# Interface mutations in a minibinder against a DUF1579 domain-containing protein

The target is a DUF1579 domain-containing protein from Chloroflexota.

Target sequence: MSHQDSSPHHFLAQLSGNWTGNSKLWLEPDKLADDAPIAGTIQIVLDGRFALFLYQSSIQGEAQHGMFTFGFNTTSNQYEASWVDSFHNNTAIMFCIGDEKENGFQVLGSYPDPTGGPDWNWRTEVELIDANYLTITAYNITPEGEEAKAIEMTLTKVKK

Starting binder sequence: GRRLDLPKPMIELAREGLEERLAARGLTIDDLTYEERRADLRAVYDDMSDEVREADAEDEEAAR

Here is the predicted structure of the unmutated complex.
């Protein structure tokens, strides 16, 4: 049975576990800025309603921490996520909404332009490639719609 | 007490970098068109990328 044949909350439950790997960062198109180890835990909470991913990594030798909350809103029939990160968002919470895709889901959020122009979009794709291999990839999207990969987390499940 | 000195968000660092570049030319953000702001912002992100890479290279050399 593939995860695509099960309920969205059953899929979220499959994400559960301890994960380690690498996180790549691009601050502009096609120019890698960082490649750092990352580790975290995905815990299913609130009776199966949400998956909480708490992770830690580093940038420029300083600690980086973040958290995603992943859910599926049965009223809207859409995946939802909230994202906080000590480097990217500091104290802001990004709220994202989207739909199923192959091997997982993708969600779209936004953030303000540093110069006061229109908001930028931010797409996060969560893919469980197999039971032990998870990718979380984010794309930075200009107000004009041009997109480029900004974050790529490649994660392997740690044996309990 | 606990701290309230939080690091600046990446967006604020980018805006400050832009403001510094413009001030060196006697300009402010308001003096630029949107397209000019975007071009200078790309240069700021390019500099930030180089700073991250340079920090990593220095750490690797020091570890030898």
């Amino acid at each position: 049975m593939s995860h695509q044949d099960s309920s969205p909350h059953h899929f979220l439950a499959q994400l559960s576990g301890n994960w380690t790997g690498n996180s790549k960062l691009w601050l502009e198109p096609d120019k890698l800025a960082d490649d750092a180890p990352i580790a975290g835990t995905i815990q299913i909470v609130l009776d199966g309603r949400f998956a909480l991913f708490l992770y830690q990594s580093s940038i420029q030798g300083e600690a980086q921490h973040g958290m995603f909350t992943f859910g599926f809103n049965t009223t809207s029939n859409q995946y939802e996520a909230s994202w906080v990160d000590s480097f990217h968002n500091n104290t802001a919470i990004m709220f994202c909404i989207g739909d199923e895709k192959e091997n997982g889901f993708q969600v779209l959020g936004s953030y303000p332009d540093p110069t006061g122009g229109p908001d930028w979009n931010w797409r996060t794709e969560v893919e469980l490639i197999d039971a032990n291999y998870l990718t979380i990839t984010a794309y930075n999207i200009t107000p004009e719609g041009e997109e480029a990969k900004a974050i790529e987390m490649t994660l392997t499940k740690v044996k309990k | 007490g606990r701290r309230l000195d939080l690091p600046k968000p990446m967006i604020e660092l980018a805006r400050e970098g832009l403001e510094e570049r413009l001030a060196a030319r006697g300009l402010t953000i308001d003096d630029l068109t949107y397209e000019e702001r975007r071009a200078d912002l790309r240069a700021v992100y390019d500099d930030m990328s180089d700073e991250v890479r340079e920090a990593d290279a220095e750490d690797e050399e020091a570890a030898r």

All structures and effects on binding described here are computational predictions, not measurements.

## Round 1: D56K

D56K reverses a charge on binder helix 2, where the aspartate lies near the like-charged target D34. The predicted effect is positive, and this variant becomes the template, the design on which further mutations are made and judged. K56 forms a salt bridge with target D34 and a hydrogen bond to the backbone of target D35, probably turning repulsion into attraction.

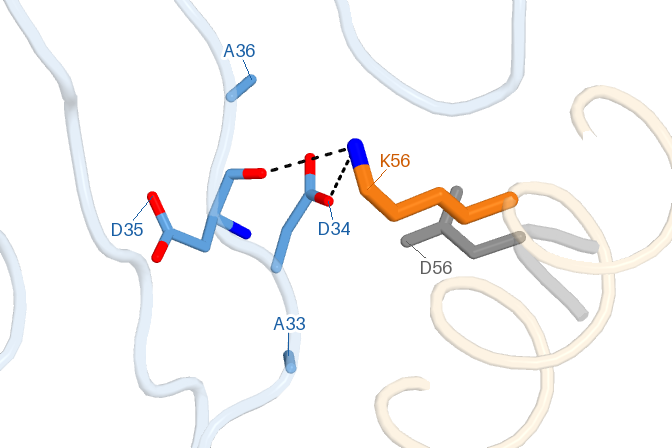
D56K beside target D34 and D35, with the old side chain in gray, the new one in orange and target residues in blue. Throughout, dashed lines are the polar contacts of just the one model drawn; a bond that most other predictions lack is treated as absent in the text.

## Round 2: R38W

R38W replaces a helix 2 arginine that rests against target W120 and T142 and pairs with target E144. The predicted effect is strongly negative. No reliable binding pose emerges, possibly because tryptophan cannot supply the salt bridge.

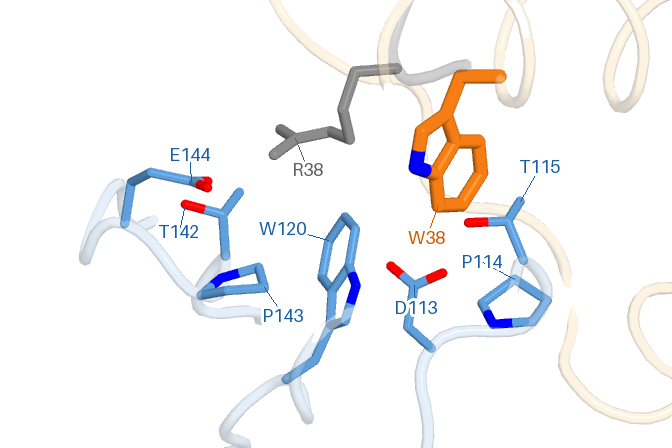
R38W with target W120, T142 and E144.

## Round 3: R15K+R38E

R15K+R38E alters both helices. Binder R15, on helix 1, touches target P114 and hydrogen-bonds to its backbone, while R38 pairs with target E144. Together the mutations have a large negative predicted effect, and the binder's placement becomes uncertain. Repulsion between E38 and target E144 is plausible but cannot be separated from the change at position 15.

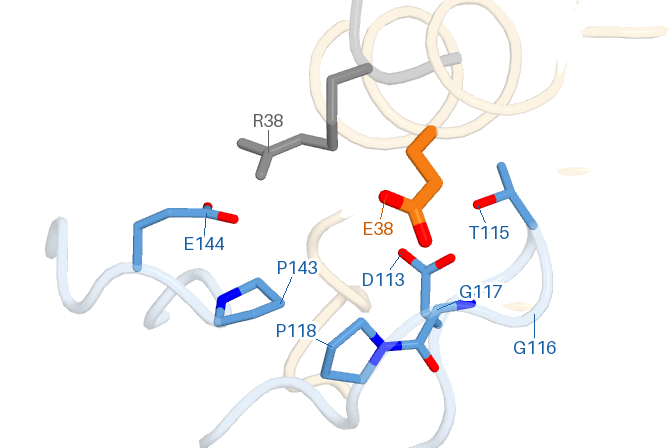
R38E, overlaid on the template pose, near target T115, P143 and E144.

## Round 4: I11V+D59Y

In I11V+D59Y, the helix 1 isoleucine being replaced contacts target Y111 and P114, and the helix 2 aspartate hydrogen-bonds to the backbone of target G61. The predicted effect is negative. V11 keeps both partners, whereas Y59 only leans on G61, and binder S49 loses target L27. Either the smaller side chain or the missing hydrogen bond could be responsible.

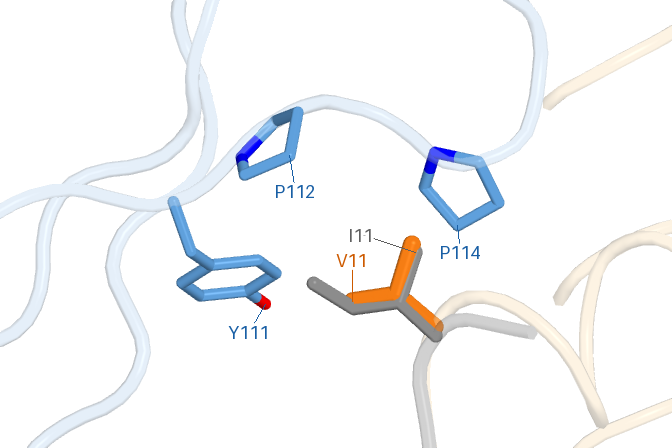
I11V with target Y111, P112 and P114.

## Round 5: K56H

K56H exchanges the helix 2 lysine that engages target D34 and the backbone of target D35. Its predicted effect is negative. H56 hydrogen-bonds to D34 but makes neither the salt bridge nor the backbone contact, probably because histidine is shorter and mostly uncharged.

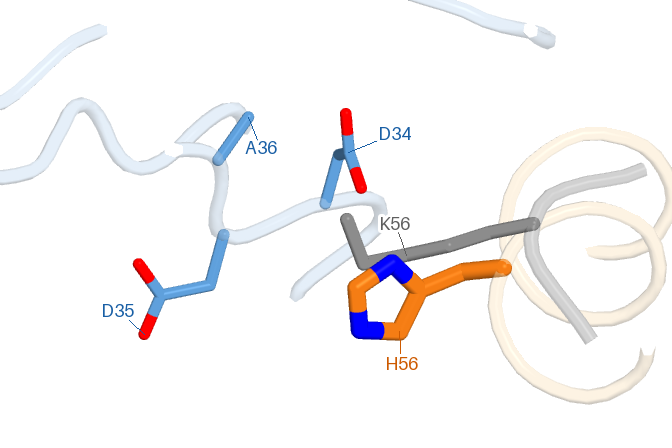
K56H beside target D34, D35 and A36.

## Round 6: R38F

R38F puts phenylalanine where the helix 2 arginine meets target W120, T142 and E144. A strongly negative effect is predicted, with no dependable model of the complex. An aromatic ring apparently cannot substitute for a flexible, positive side chain next to E144.

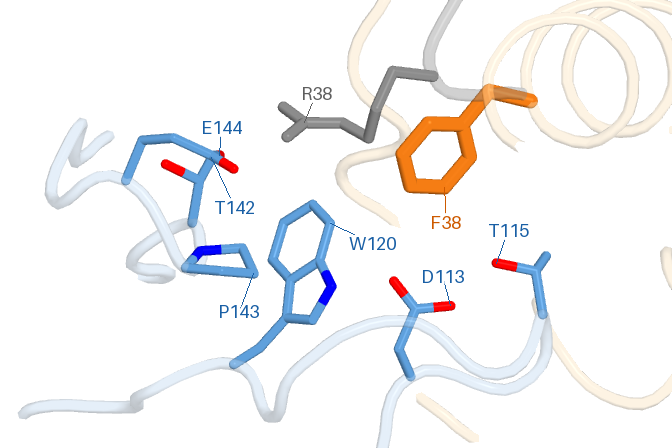
R38F among target W120, T142 and E144.

## Round 7: R15K+L41Y

R15K+L41Y changes binder residues that approach target P114 from helix 1 and helix 2, respectively. The pair has a strongly negative predicted effect and leaves the binding mode unresolved. Lysine may lose arginine's hydrogen bond to the target backbone, or tyrosine may crowd the loop, but neither mutation is isolated.

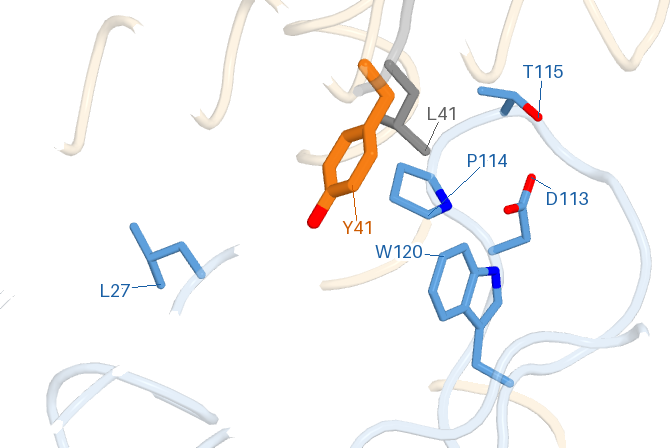
L41Y, superimposed on the template pose, near target P114, T115 and W120.

## Round 8: Y45K

Y45K replaces a helix 2 tyrosine that only grazes target L27, E28 and P114. The predicted effect is large and negative, and the binder cannot be placed with confidence. Such light contacts do not explain the result, although the ring may support the binder's own fold or cover nonpolar surface.

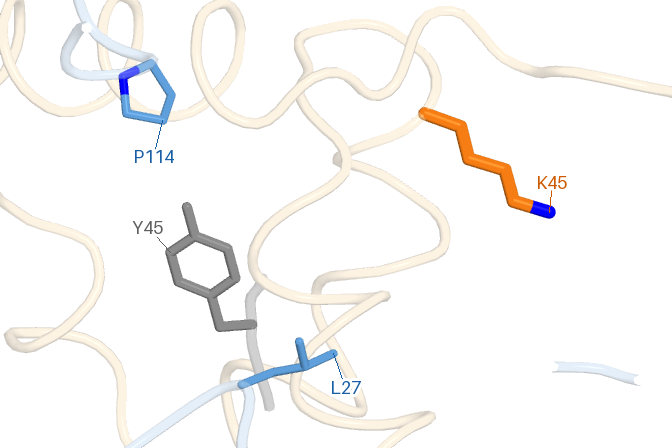
Y45K, overlaid on the template pose, with target L27 and P114.

## Round 9: V52R

V52R introduces a charge on helix 2, where valine sits against target A33, D34, I59 and Q60. For this mutation the predicted effect is strongly negative. No trustworthy pose results; despite the nearby D34, a long, charged side chain may be hard to accommodate in this partly nonpolar site.

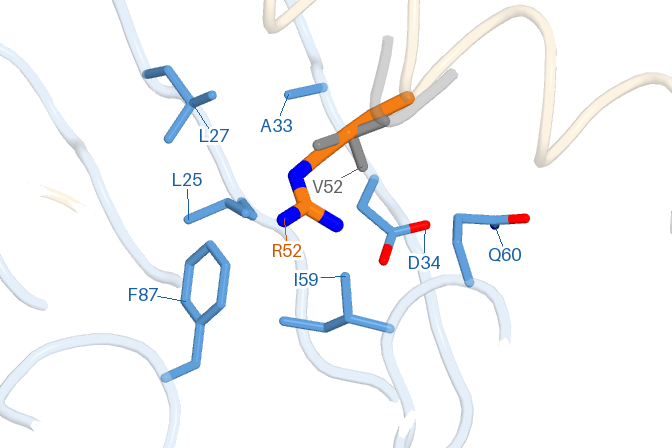
V52R with target A33, D34, I59 and Q60.

## Round 10: R37V+Y45Q

Both mutations in R37V+Y45Q lie on helix 2. Binder R37 contacts target T115 and hydrogen-bonds to its backbone, and Y45 brushes target L27, E28 and P114. The combined predicted effect is strongly negative, without a well-defined complex. The loss of arginine's reach, of the aromatic ring, or of both may account for it.

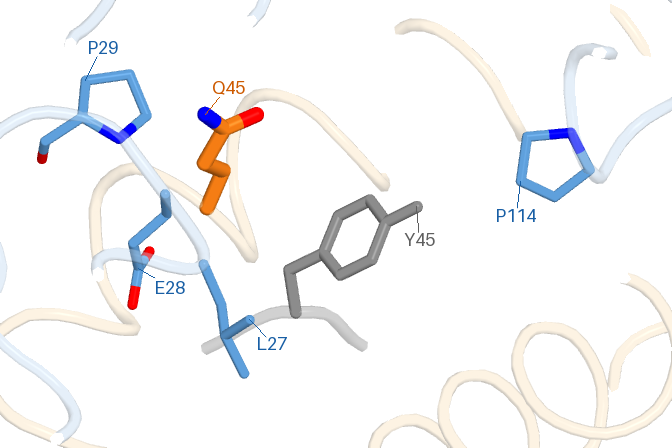
Y45Q, placed on the template pose, near target L27, E28 and P114.

## Round 11: A55M

A55M lengthens a helix 2 side chain that lies against target Q60. The predicted effect is negative by a wide margin. The pose is uncertain, but one interpretation is that the helix passes too close to the target loop to admit methionine.

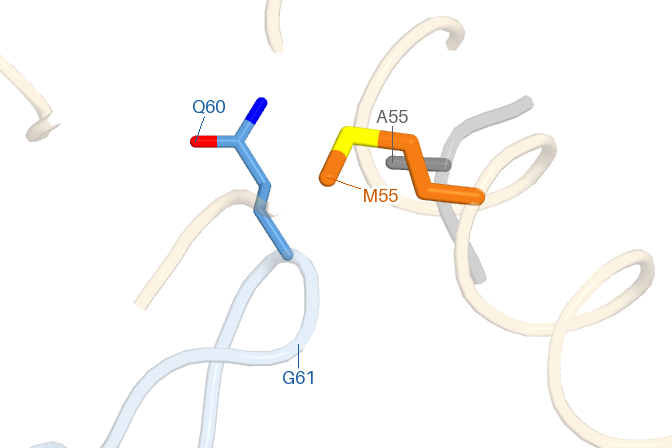
A55M, overlaid on the template pose, beside target Q60 and G61.

## Round 12: V52M

V52M replaces the helix 2 valine that contacts target A33, D34, I59 and Q60. The predicted effect is neutral, and the template keeps valine. M52 gives up D34 and reaches target L25, L27 and F87, while binder Y45 and M48 also settle against L27. The added nonpolar contact may be offset by the cost of ordering a flexible side chain.

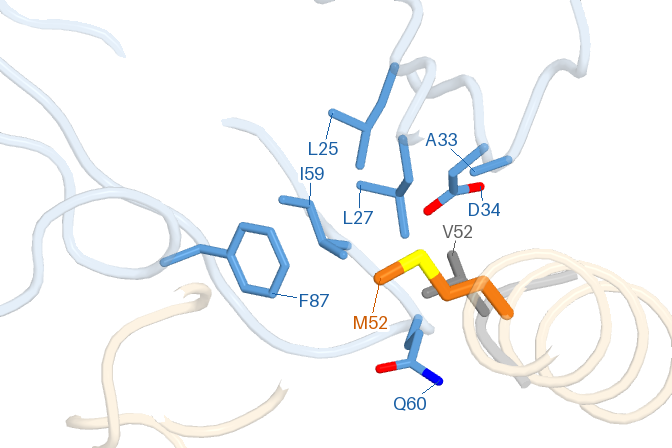
V52M among target L25, L27, I59 and F87.

## Round 13: R37Y

R37Y substitutes tyrosine for the helix 2 arginine that lies along target T115 and bonds to its backbone. This has a large negative predicted effect and yields no credible pose. A rigid ring may fit against this loop less readily than a flexible arginine.

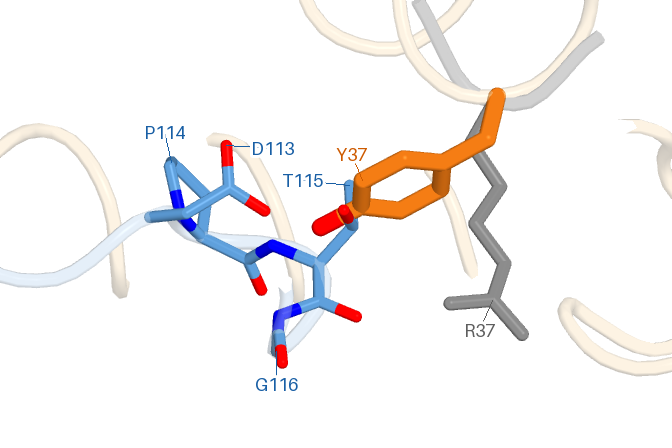
R37Y, superimposed on the template pose, near target P114, T115 and G116.

## Round 14: V52Y

V52Y places an aromatic ring where the helix 2 valine meets target A33, D34, I59 and Q60. A negative effect is predicted. Y52 trades D34 for target L27 and F87, and binder A14 loses contact with target P114. The bulky ring may shift the binder enough to loosen another part of the interface.

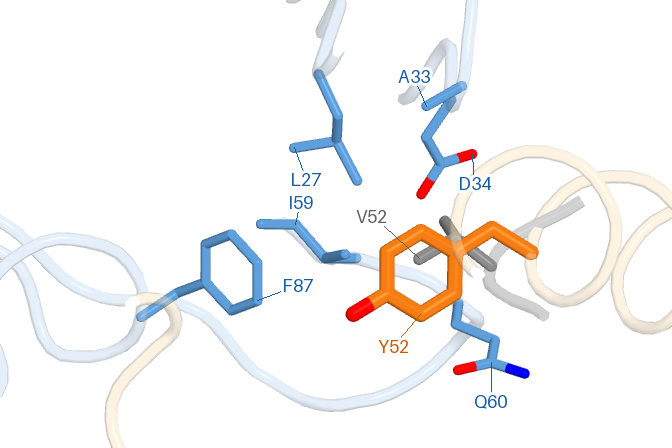
V52Y with target L27, I59, Q60 and F87.

## Round 15: Y34D+R37N

Y34D+R37N alters adjacent turns of helix 2. Binder Y34 touches target P118 and hydrogen-bonds to target E144, and R37 engages target T115. The predicted effect is strongly negative, with no reliable arrangement of the chains. Both new side chains are shorter, and D34 of the binder could repel E144, but their separate contributions are unknown.

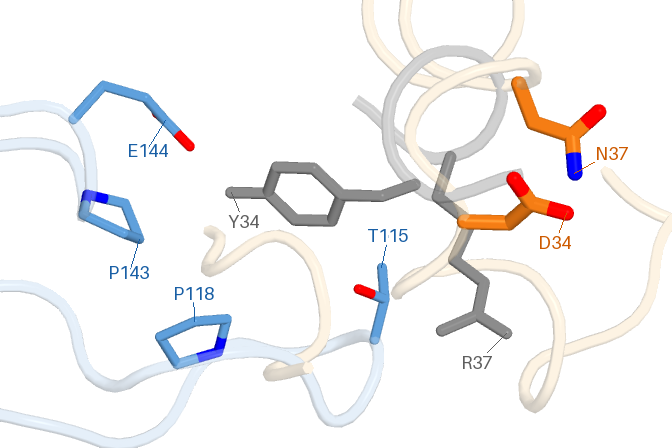
Y34D+R37N, overlaid on the template pose, with target T115, P118 and E144.

## Round 16: P7N

P7N replaces a proline in the binder's N-terminal loop that makes only marginal contact with target N90 in the template. The predicted effect is strongly positive, and the variant becomes the template. N7 forms a backbone hydrogen bond to N90, while binder R3 gains a hydrogen bond to the backbone of target Q60 and a salt bridge with target E62. Removing proline's constraint probably lets the loop settle against the target.

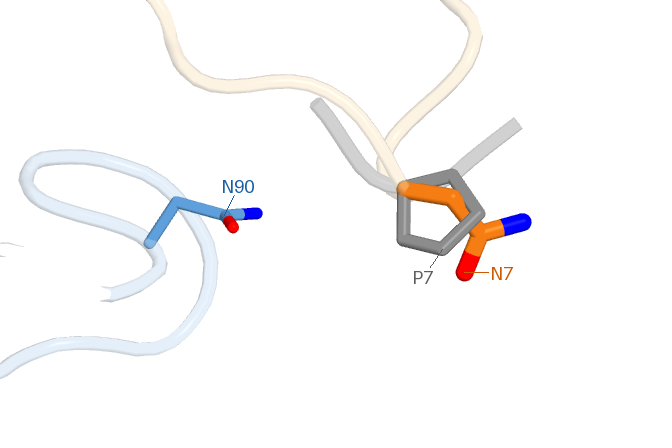
P7N beside target N90.

## Round 17: M10V+D46S

M10V+D46S shortens a helix 1 methionine that contacts target L27 and F87, and removes a helix 2 aspartate paired with target K31. The predicted effect is positive, so both mutations enter the template. V10 rests on target F87 and H88, with a hydrogen bond between its backbone and that of H88. Binder S46 and S49 hydrogen-bond to target E28, and binder L4 and P9 gain target F87 and N89, respectively. These gains appear to outweigh losses that include the binder R3 salt bridge and R37 hydrogen bond, though neither mutation can be credited alone.

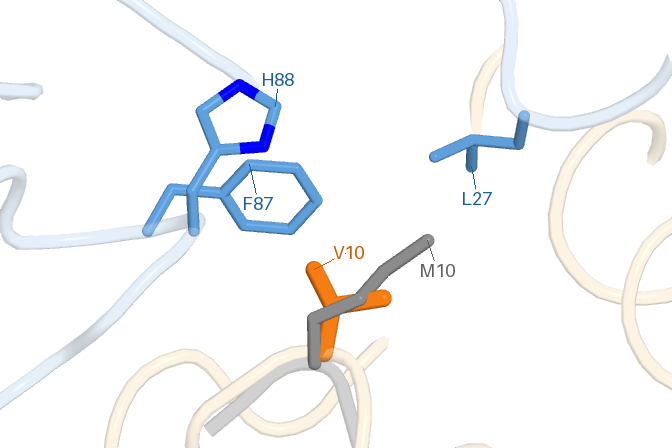
M10V with target L27, F87 and H88.

## Round 18: R3T+V10M

R3T+V10M changes the loop arginine bonded to the backbone of target Q60 and the helix 1 valine lying against target F87 and H88. Here the predicted effect is negative. T3 scarcely reaches Q60, and M10 regains target L27 but loses H88. Binder L4, P9 and R15 also lose packing contacts, suggesting a looser fit to which either mutation could contribute.

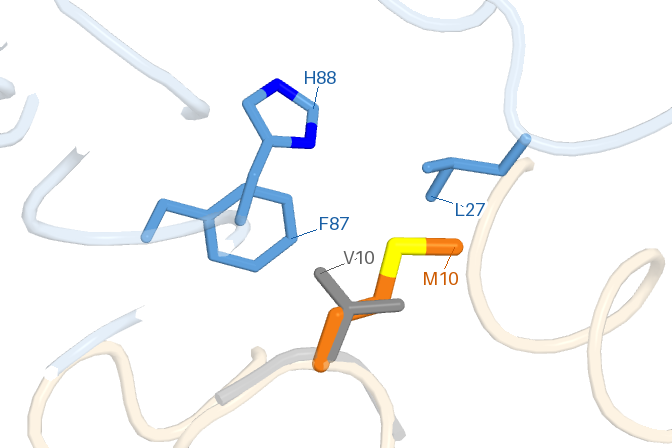
V10M with target L27, F87 and H88.

## Round 19: I11Y

I11Y enlarges the helix 1 residue that contacts target Y111, P112 and P114. Essentially no change is predicted, and the template retains isoleucine. Y11 keeps Y111 and P112 but not P114. Binder L41 gains target W120 as binder Y34 loses target P118, so the changes may roughly cancel.

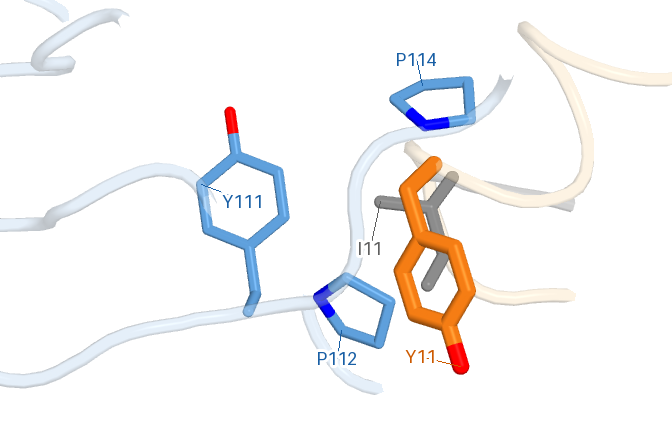
I11Y beside target Y111, P112 and P114.

## Best design and target preferences

The best design is the round 17 variant, P7N+M10V+D46S+D56K. Its predicted effect relative to the start is strongly positive, and its interface is modelled with confidence.

Final binder sequence: GRRLDLNKPVIELAREGLEERLAARGLTIDDLTYEERRADLRAVYSDMSDEVREAKAEDEEAAR

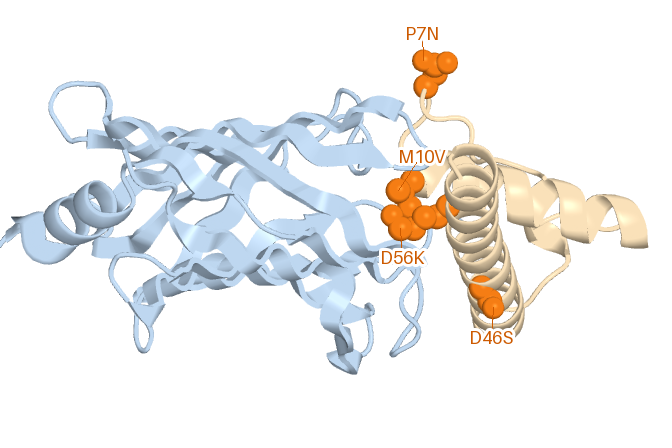
The final complex, with the target in pale blue, the binder in pale orange and side chains that differ from the start as orange spheres.

The predictions favor long, positive side chains at binder positions 38 and 56, opposite target E144 and D34. Aromatic replacements at 38 are very costly, and lysine outperforms both aspartate and histidine at 56. Around target P114 and T115, they favor keeping binder R37 and Y45, with a sizeable nonpolar or aromatic residue at 11. Binder R15, Y34 and L41 also line this target loop, although the evidence for them comes only from paired mutations.

Near target F87 to N90, the predictions favor asparagine over proline at binder position 7. Valine at 10 is favored in combination with serine at 46, which faces target E28. Position 52, against target I59, is best served by a nonpolar, nonaromatic residue such as valine or methionine.

The mutations to avoid, by the same predictions, include tyrosine at 37, lysine at 45, arginine or tyrosine at 52, and methionine in place of the small alanine at 55. A larger side chain that touches more of this target does not necessarily improve predicted binding.